# Mutations in a nanobody designed against a Pseudomonadota lysozyme

The starting nanobody sat against a largely helical surface of a lysozyme from a Pseudomonadota bacterium.

Target: MIDEFEAVQRLSLHEGIRLQPYRCPRGFLTIGVGRNLQTNPLSREEIKILGRRDLSSGITRQEAFFLLRGDIRRTLEKCRKEIPFFDNLDDERQYVLVDMAFNMGIGGLLKFQKMLAFIGVGNYRQAAAELLSSRYARQVRIRAERLAQTLQTGRWRL

Starting nanobody: QVQLVESGGGSVQAGGSLRLSCAASGVTYRILAAGWFRQAPGKQREFVAAIESDSDRTYYADSVKGRFTITRDNAKNTMYLQMDSLKPEDTAVYYCNAFGVSSLGTLALYWGQGTQVTVSS

Structure prediction before any mutation:
């Protein structure tokens, strides 16, 4: 996997950063870099490090990145568990899958069966094509283009 | 338990042909795609060809396009790689693989043990 600091920067670019609580389009209480506090509440350790349970007054940018690092680690663990070829991928292609799983959840990523099949058999060109032809790609546009290019070439570019 | 067994490798002079086979047994997952990789000494594994199970669409690396043909025989649970106009650069261990999914959505990737192809000038 790419460096965690780099992953934080890339996901912050794709997700944005909000330091005040807000409701996501699905109506869930959310903060920071896409942290859904209702489906993914603060852990006991996160509460201890933040020094509080109530985030209604907002968080700092540093606190948002702290929560994001935890979410990245958990998403990475889910990818390793559920995707049989994950540990054999290069760092950049591992990031593509982590970015997608972060955005849509591991369950959502696992529904991309054709894309995953092409990655698994090593046809990265066709895996990128499957991503770009998806409804997801139409919804997130430039994000999907960056991910597909990285999947095809093994190199991250803005 | 799924097993993939490659056969058909060997030595051939440049310009010659070989046909590789990949026989699958114990398949309990639905296969979505299958393909061939190769690895030359001191190099990383390189994609060669793939076939998509639903459509039978085929895909090739640029280095083998027009010379290699991937096919499948569903009745025999066997995939083939016809390799024509072979070059010394095609010398490698050739591996087949398959990517499957269970009815519950569990993913699996299967690999064969490899078969050696040697192309002499």
């Amino acid at each position: 996997m790419i460096d965690e600091f780099e992953a934080v920067q890339r996901l912050s670019l794709h997700e944005g950063i909000r330091l005040q609580p807000y409701r996501c389009p699905r109506g869930f209480l959310t903060i920071g870099v896409g942290r859904n506090l209702q489906t993914n509440p603060l852990s006991r350790e996160e509460i201890k490090i933040l020094g509080r349970r109530d985030l209604s007054s907002g968080i700092t940018r540093q606190e948002a990145f702290f929560l994001l690092r935890g979410d990245i680690r958990r998403t990475l663990e889910k990818c390793r568990k559920e995707i049989p070829f994950f540990d054999n991928l290069d760092d950049e292609r591992q990031y593509v899958l982590v970015d997608m799983a972060f955005n849509m959840g591991i369950g959502g990523l696992l529904k991309f069966q054709k894309m995953l099949a092409f990655i698994g058999v090593g046809n990265y060109r066709q895996a990128a094509a499957e991503l770009l032809s998806s409804r997801y790609a139409r919804q997130v546009r430039i994000r999907a283009e960056r991910l597909a290019q990285t999947l095809q070439t093994g190199r991250w570019r803005l | 338990q799924v097993q993939l067994v490659e056969s058909g490798g060997g030595s051939v002079q440049a310009g010659g042909s070989l046909r590789l086979s990949c026989a699958a047994s114990g398949v309990t997952y639905r296969i979505l795609a299958a393909g061939w990789f190769r690895q030359a000494p001191g190099k990383q594994r390189e994609f060669v060809a793939a076939i998509e199970s639903d459509s039978d669409r085929t895909y090739y690396a640029d280095s083998v396009k027009g010379r290699f043909t991937i096919t499948r025989d569903n009745a025999k649970n066997t995939m083939y790689l016809q390799m024509d106009s072979l070059k010394p650069e095609d010398t490698a261990v050739y591996y087949c693989n398959a990517f499957g999914v269970s009815s519950l959505g569990t993913l699996a990737l299967y690999w064969g043990q490899g078969t050696q192809v040697t192309v002499s000038s």

Residues are numbered sequentially along each chain, not by an antibody scheme. CDR3 covered the target's Pro84, Phe85 and neighbouring nonpolar residues, CDR1 lay over its Ala117 and Val121, and CDR2 met its Lys114 and Phe118. Framework residues contacted target Val121 to Asn123, and framework Asp62 formed a salt bridge with target Arg125.

All structures and binding outcomes here are predictions, unsupported by affinity measurements. Each variant was made from, and compared with, the current lead, initially the starting design.

## L32N/Y59Q/F99I/L109S

Leu32 contacted target Gln113 and Ala117, Tyr59 met Phe118 and Gln126, and Phe99 and Leu109 flanked target Phe85. Replacing all four was predicted to weaken binding greatly. No reliable pose emerged. Lost nonpolar surface may explain this, though no mutation was isolated.

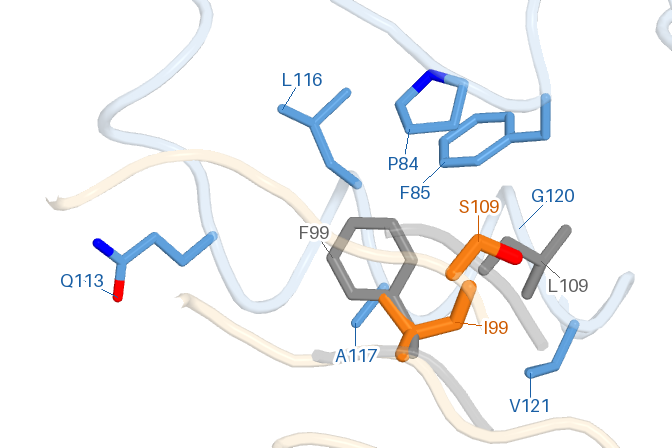
F99I and L109S near target Pro84, Phe85 and Ala117, with old side chains gray, new ones orange and target residues blue. These views use one predicted model apiece and draw its polar contacts as dashes; the description keeps to bonds found in a majority of the models.

## L107Y

Leu107 in CDR3 rested against target Pro84 and Leu110. The tyrosine variant was predicted to bind much more tightly and became the current lead. Tyr107 kept those contacts, reached target Gln113 and Leu116, and hydrogen-bonded to the Leu110 backbone, while binder Arg30 gained a hydrogen bond to Gln113. A broad ring with a polar tip probably suited this nonpolar patch and its accessible backbone.

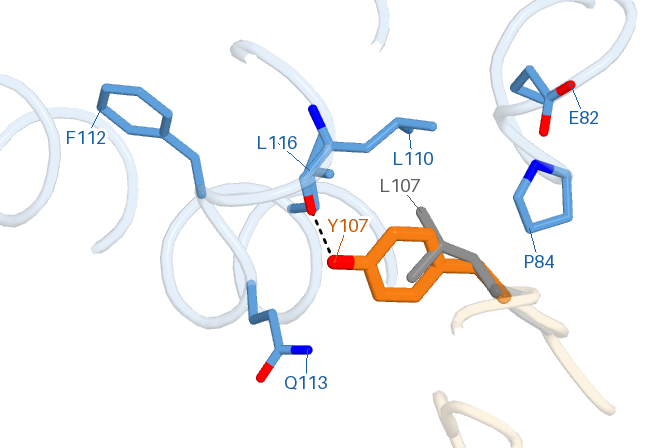
L107Y with target Pro84, Leu110, Gln113 and Leu116.

## G35E

Gly35 in CDR1 only grazed target Val121. Glutamate was predicted to weaken binding sharply. The complex could not be modelled with confidence, perhaps because a long, charged side chain fitted poorly beside the valine.

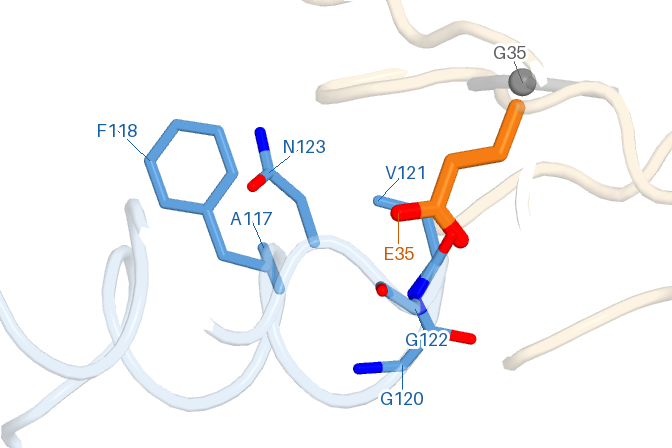
G35E, overlaid on the earlier design's pose, near target Val121 and Gly122.

## Y59Q

Tyr59 in CDR2 lay against target Phe118 and Gln126. With glutamine here, the nanobody was predicted to bind far more weakly. Its placement became uncertain, suggesting that a flexible amide could not replace the ring against Phe118.

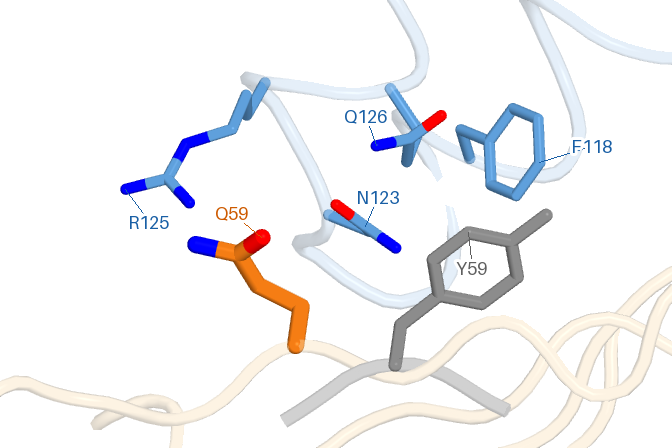
Y59Q beside target Phe118 and Gln126.

## Y59T/F99D/Y107W/A108F

Tyr59 contacted target Phe118, Phe99 and Tyr107 shared target Pro84 and Leu116, and Ala108 brushed Pro84. Together, these mutations were predicted to weaken binding severely. No dependable pose remained. Lost rings, a charge on a nonpolar patch and loss of the Tyr107 hydroxyl were all plausible causes.

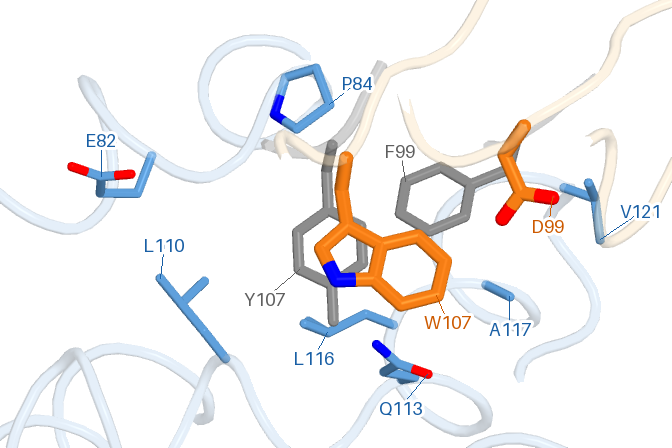
Y107W and F99D, overlaid on the earlier design's pose, near target Pro84, Leu110 and Leu116.

## F99V

Phe99 in CDR3 covered target Pro84, Phe85, Leu116 and Ala117. Valine was predicted to strengthen binding, and this variant became the current lead. Val99 touched only target Ala117 and Gly120; binder Leu109 regained an earlier contact with Phe85, while binder Phe37 left the interface. The contacts did not clearly explain the gain, but a compact side chain may have let CDR3 sit more comfortably.

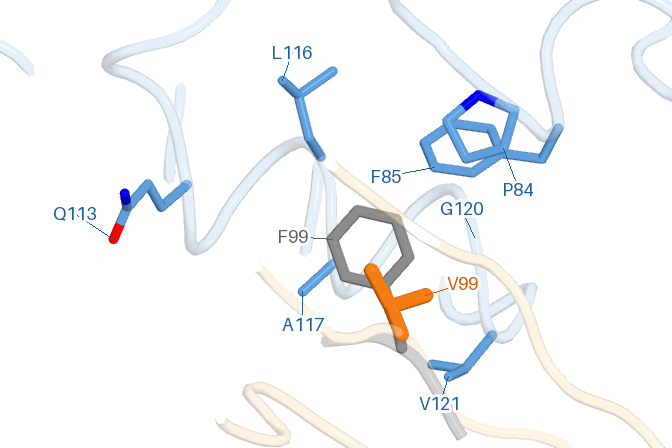
F99V with target Phe85, Leu116, Ala117 and Gly120.

## E52R/A98D/Y107K/L109F

Glu52 formed a salt bridge with target Lys114, Ala98 skimmed Val121, Tyr107 bonded to the Leu110 backbone, and Leu109 met Pro84 and Phe85. The combined variant was predicted to bind much more weakly. It had no well-defined pose. Arg52 may have repelled target Lys114, and Asp98 and Lys107 brought charge to nonpolar surfaces, but these effects were inseparable.

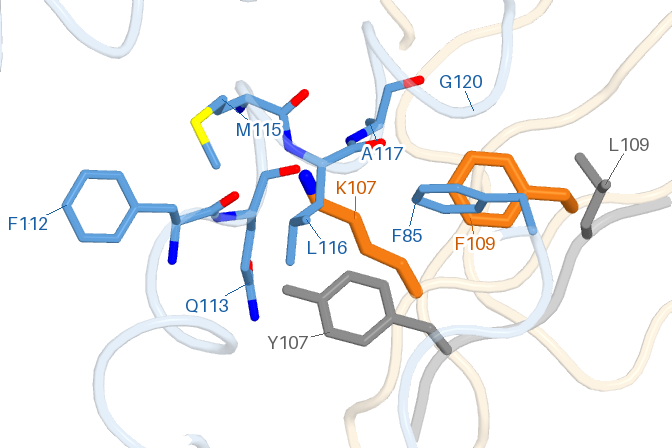
Y107K and L109F, overlaid on the earlier design's pose, near target Phe85, Gln113 and Leu116.

## E52D

Glu52 in CDR2 paired with target Lys114 and touched Phe118. Shortening it to aspartate left predicted binding essentially unchanged, and the current lead was retained. Asp52 preserved both interactions, and binder Asp54 also paired with Lys114. Charge seemed to matter more than length.

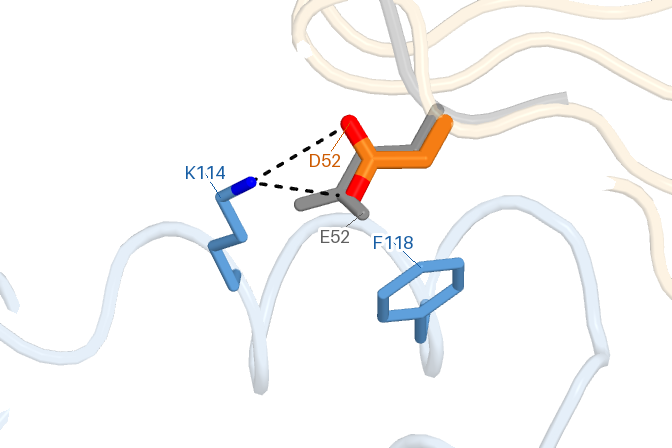
E52D with target Lys114 and Phe118.

## Y29E/E52D/S53G/L109F

Tyr29 and Ser53 made no lasting target contact, Glu52 paired with target Lys114, and Leu109 lay on Pro84 and Phe85. This combination was predicted to bind more tightly and became the current lead. Glu29 stayed clear of the target, Asp52 kept the salt bridge, and Gly53 grazed Lys114. Phe109 additionally reached target Gly120, the binder's Leu32 backbone hydrogen-bonded to Lys114, and its Ala33 gained target Ala117 and Phe118. Closer seating of CDR1 may have helped, but no single mutation could be credited.

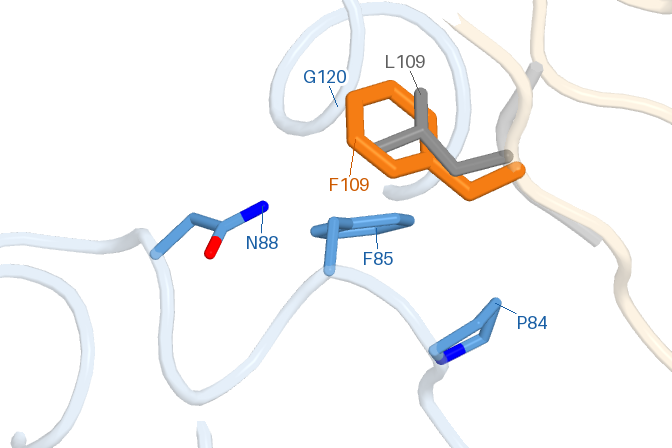
L109F with target Pro84, Phe85 and Gly120.

## V99L

In the current lead, Val99 touched target Phe85, Ala117 and Gly120. Leucine was predicted to weaken binding substantially. Leu99 exchanged Gly120 for Leu116, much as phenylalanine had sat, and binder Ala33 lost target Phe118. The longer side chain may have held the nanobody away from the helix.

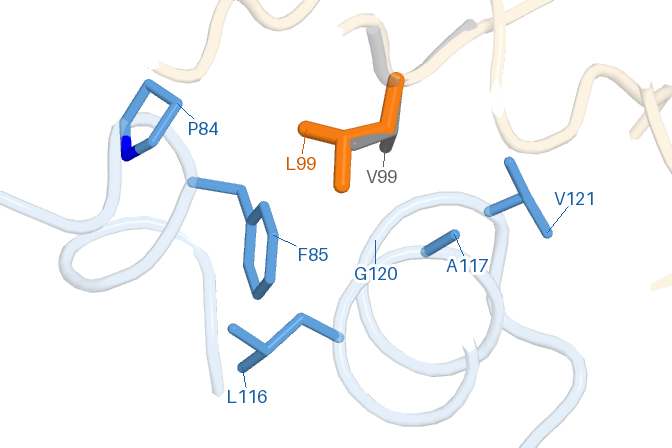
V99L among target Phe85, Leu116, Ala117 and Gly120.

## A33I

Ala33 in CDR1 nestled against target Ala117, Phe118 and Val121. The isoleucine variant was predicted to bind far more weakly. The pose shifted: Ile33 met target Lys114 and Phe118, and the binder's Leu32 backbone lost its hydrogen bond. Despite new contacts elsewhere, the site appeared too tight for isoleucine.

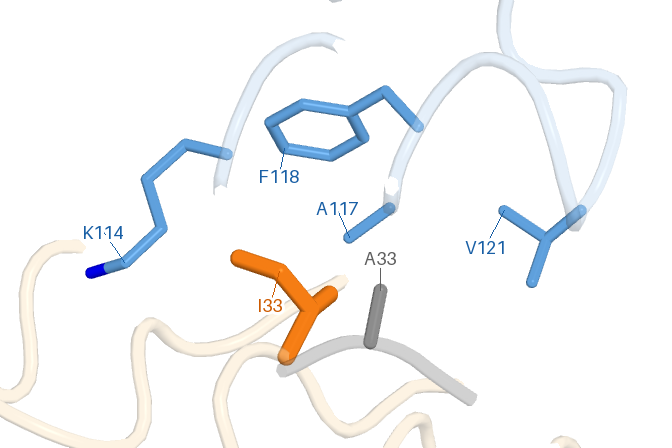
A33I with target Lys114, Ala117, Phe118 and Val121.

## A50F/Y59T/N97S/F109L

Ala50 lightly touched target Val121 and Asn123, Tyr59 met Phe118 and Gln126, Asn97 contacted Val121, and Phe109 covered Pro84, Phe85 and Gly120. These mutations were predicted to weaken binding considerably. No credible pose was found. Crowding at position 50 or ring loss at 59 could have contributed, although neither was isolated here.

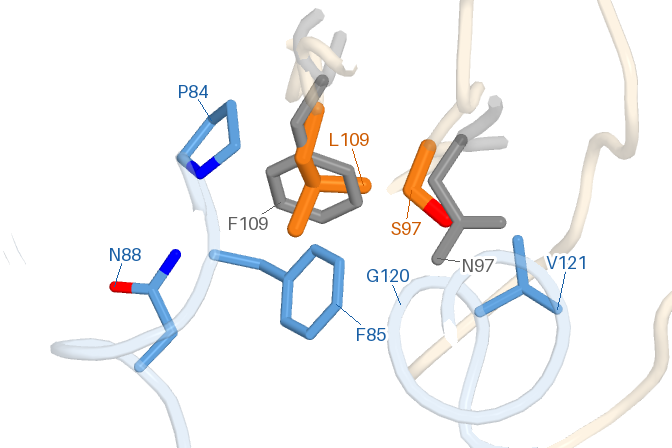
F109L and N97S near target Pro84, Phe85, Gly120 and Val121.

## F109V

Phe109 in CDR3 spanned target Pro84, Phe85 and Gly120. The valine variant was predicted to bind about as tightly and was not carried forward. Val109 lost Gly120, but binder Asn97 hydrogen-bonded to that residue's backbone, possibly compensating.

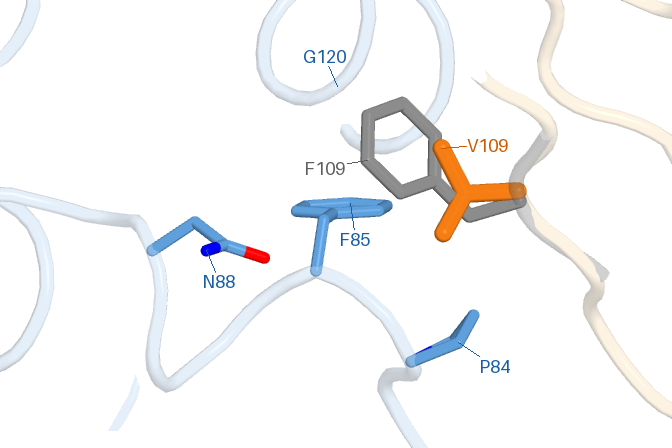
F109V beside target Pro84, Phe85 and Gly120.

## F109Y

Tyrosine added a hydroxyl to the ring lying over target Pro84, Phe85 and Gly120. Predicted binding scarcely changed, so Phe109 stayed. Tyr109 made the same contacts, and its hydroxyl apparently found no partner.

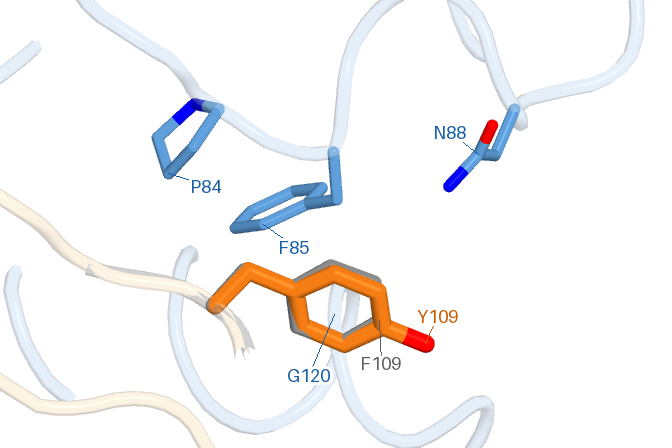
F109Y beside target Pro84, Phe85 and Gly120.

## F109N

Asparagine placed a small amide where Phe109 met target Pro84, Phe85 and Gly120. This was predicted neither to strengthen nor to weaken binding appreciably, and the current lead stood. Asn109 retained Pro84 and Phe85, while binder Phe37 regained target Val121 and Gly122. Position 109 thus appeared to need neither a ring nor a nonpolar side chain.

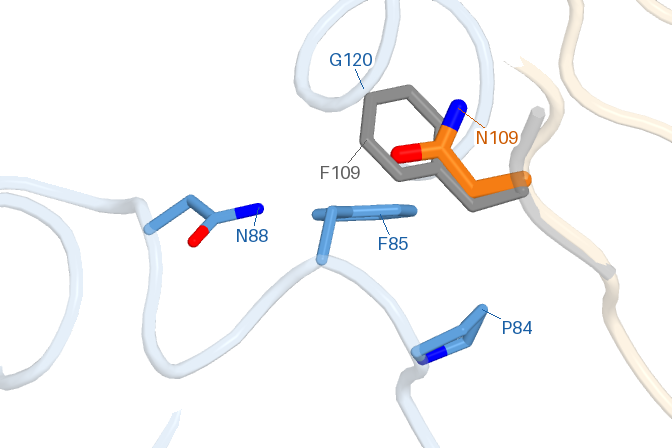
F109N beside target Pro84, Phe85 and Gly120.

## Y59F

Phenylalanine removed the hydroxyl from Tyr59, which contacted target Phe118 and Gln126. The variant was predicted to bind comparably and was not adopted. Phe59 kept both contacts. Together with Y59Q, this suggested that the ring mattered and the hydroxyl was dispensable.

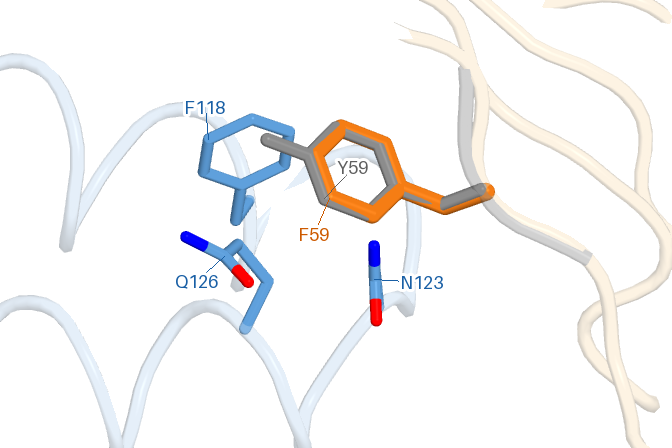
Y59F with target Phe118 and Gln126.

## Final design and target preferences

The best design carried Y29E/E52D/S53G/F99V/L107Y/L109F. It had a confidently modelled interface and was predicted to bind much more tightly than the starting nanobody.

Final nanobody: QVQLVESGGGSVQAGGSLRLSCAASGVTERILAAGWFRQAPGKQREFVAAIDGDSDRTYYADSVKGRFTITRDNAKNTMYLQMDSLKPEDTAVYYCNAVGVSSLGTYAFYWGQGTQVTVSS

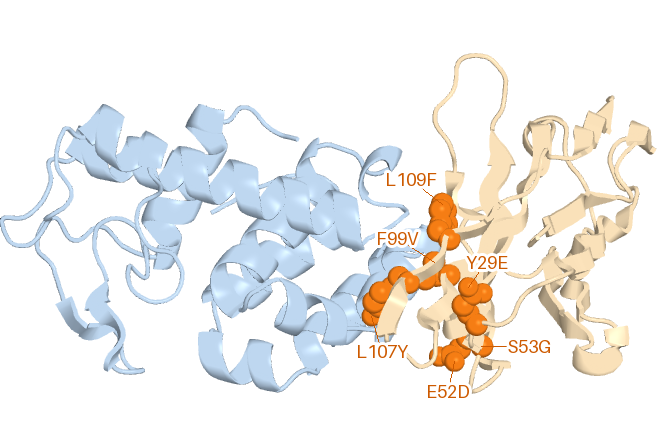
The final complex, with the target pale blue, the binder pale orange and side chains differing from the start as orange spheres.

The predictions favored tyrosine at binder position 107, covering target Pro84, Leu110 and Leu116 while bonding to the Leu110 backbone. They also favored an aromatic ring at 59 against target Phe118, with either acidic residue serving at 52 opposite Lys114. Along the target's Ala117 to Val121 stretch, small side chains fared best: alanine at 33, glycine at 35 and valine at 99. Position 109 accepted aromatic, aliphatic and polar residues.

The changes to avoid, by these predictions, were added bulk at 33 or 99, glutamate at 35 and loss of the ring at 59. Charges on the nonpolar patch under CDR3 and a positive residue facing target Lys114 also looked unfavorable, although they were tested only in combinations.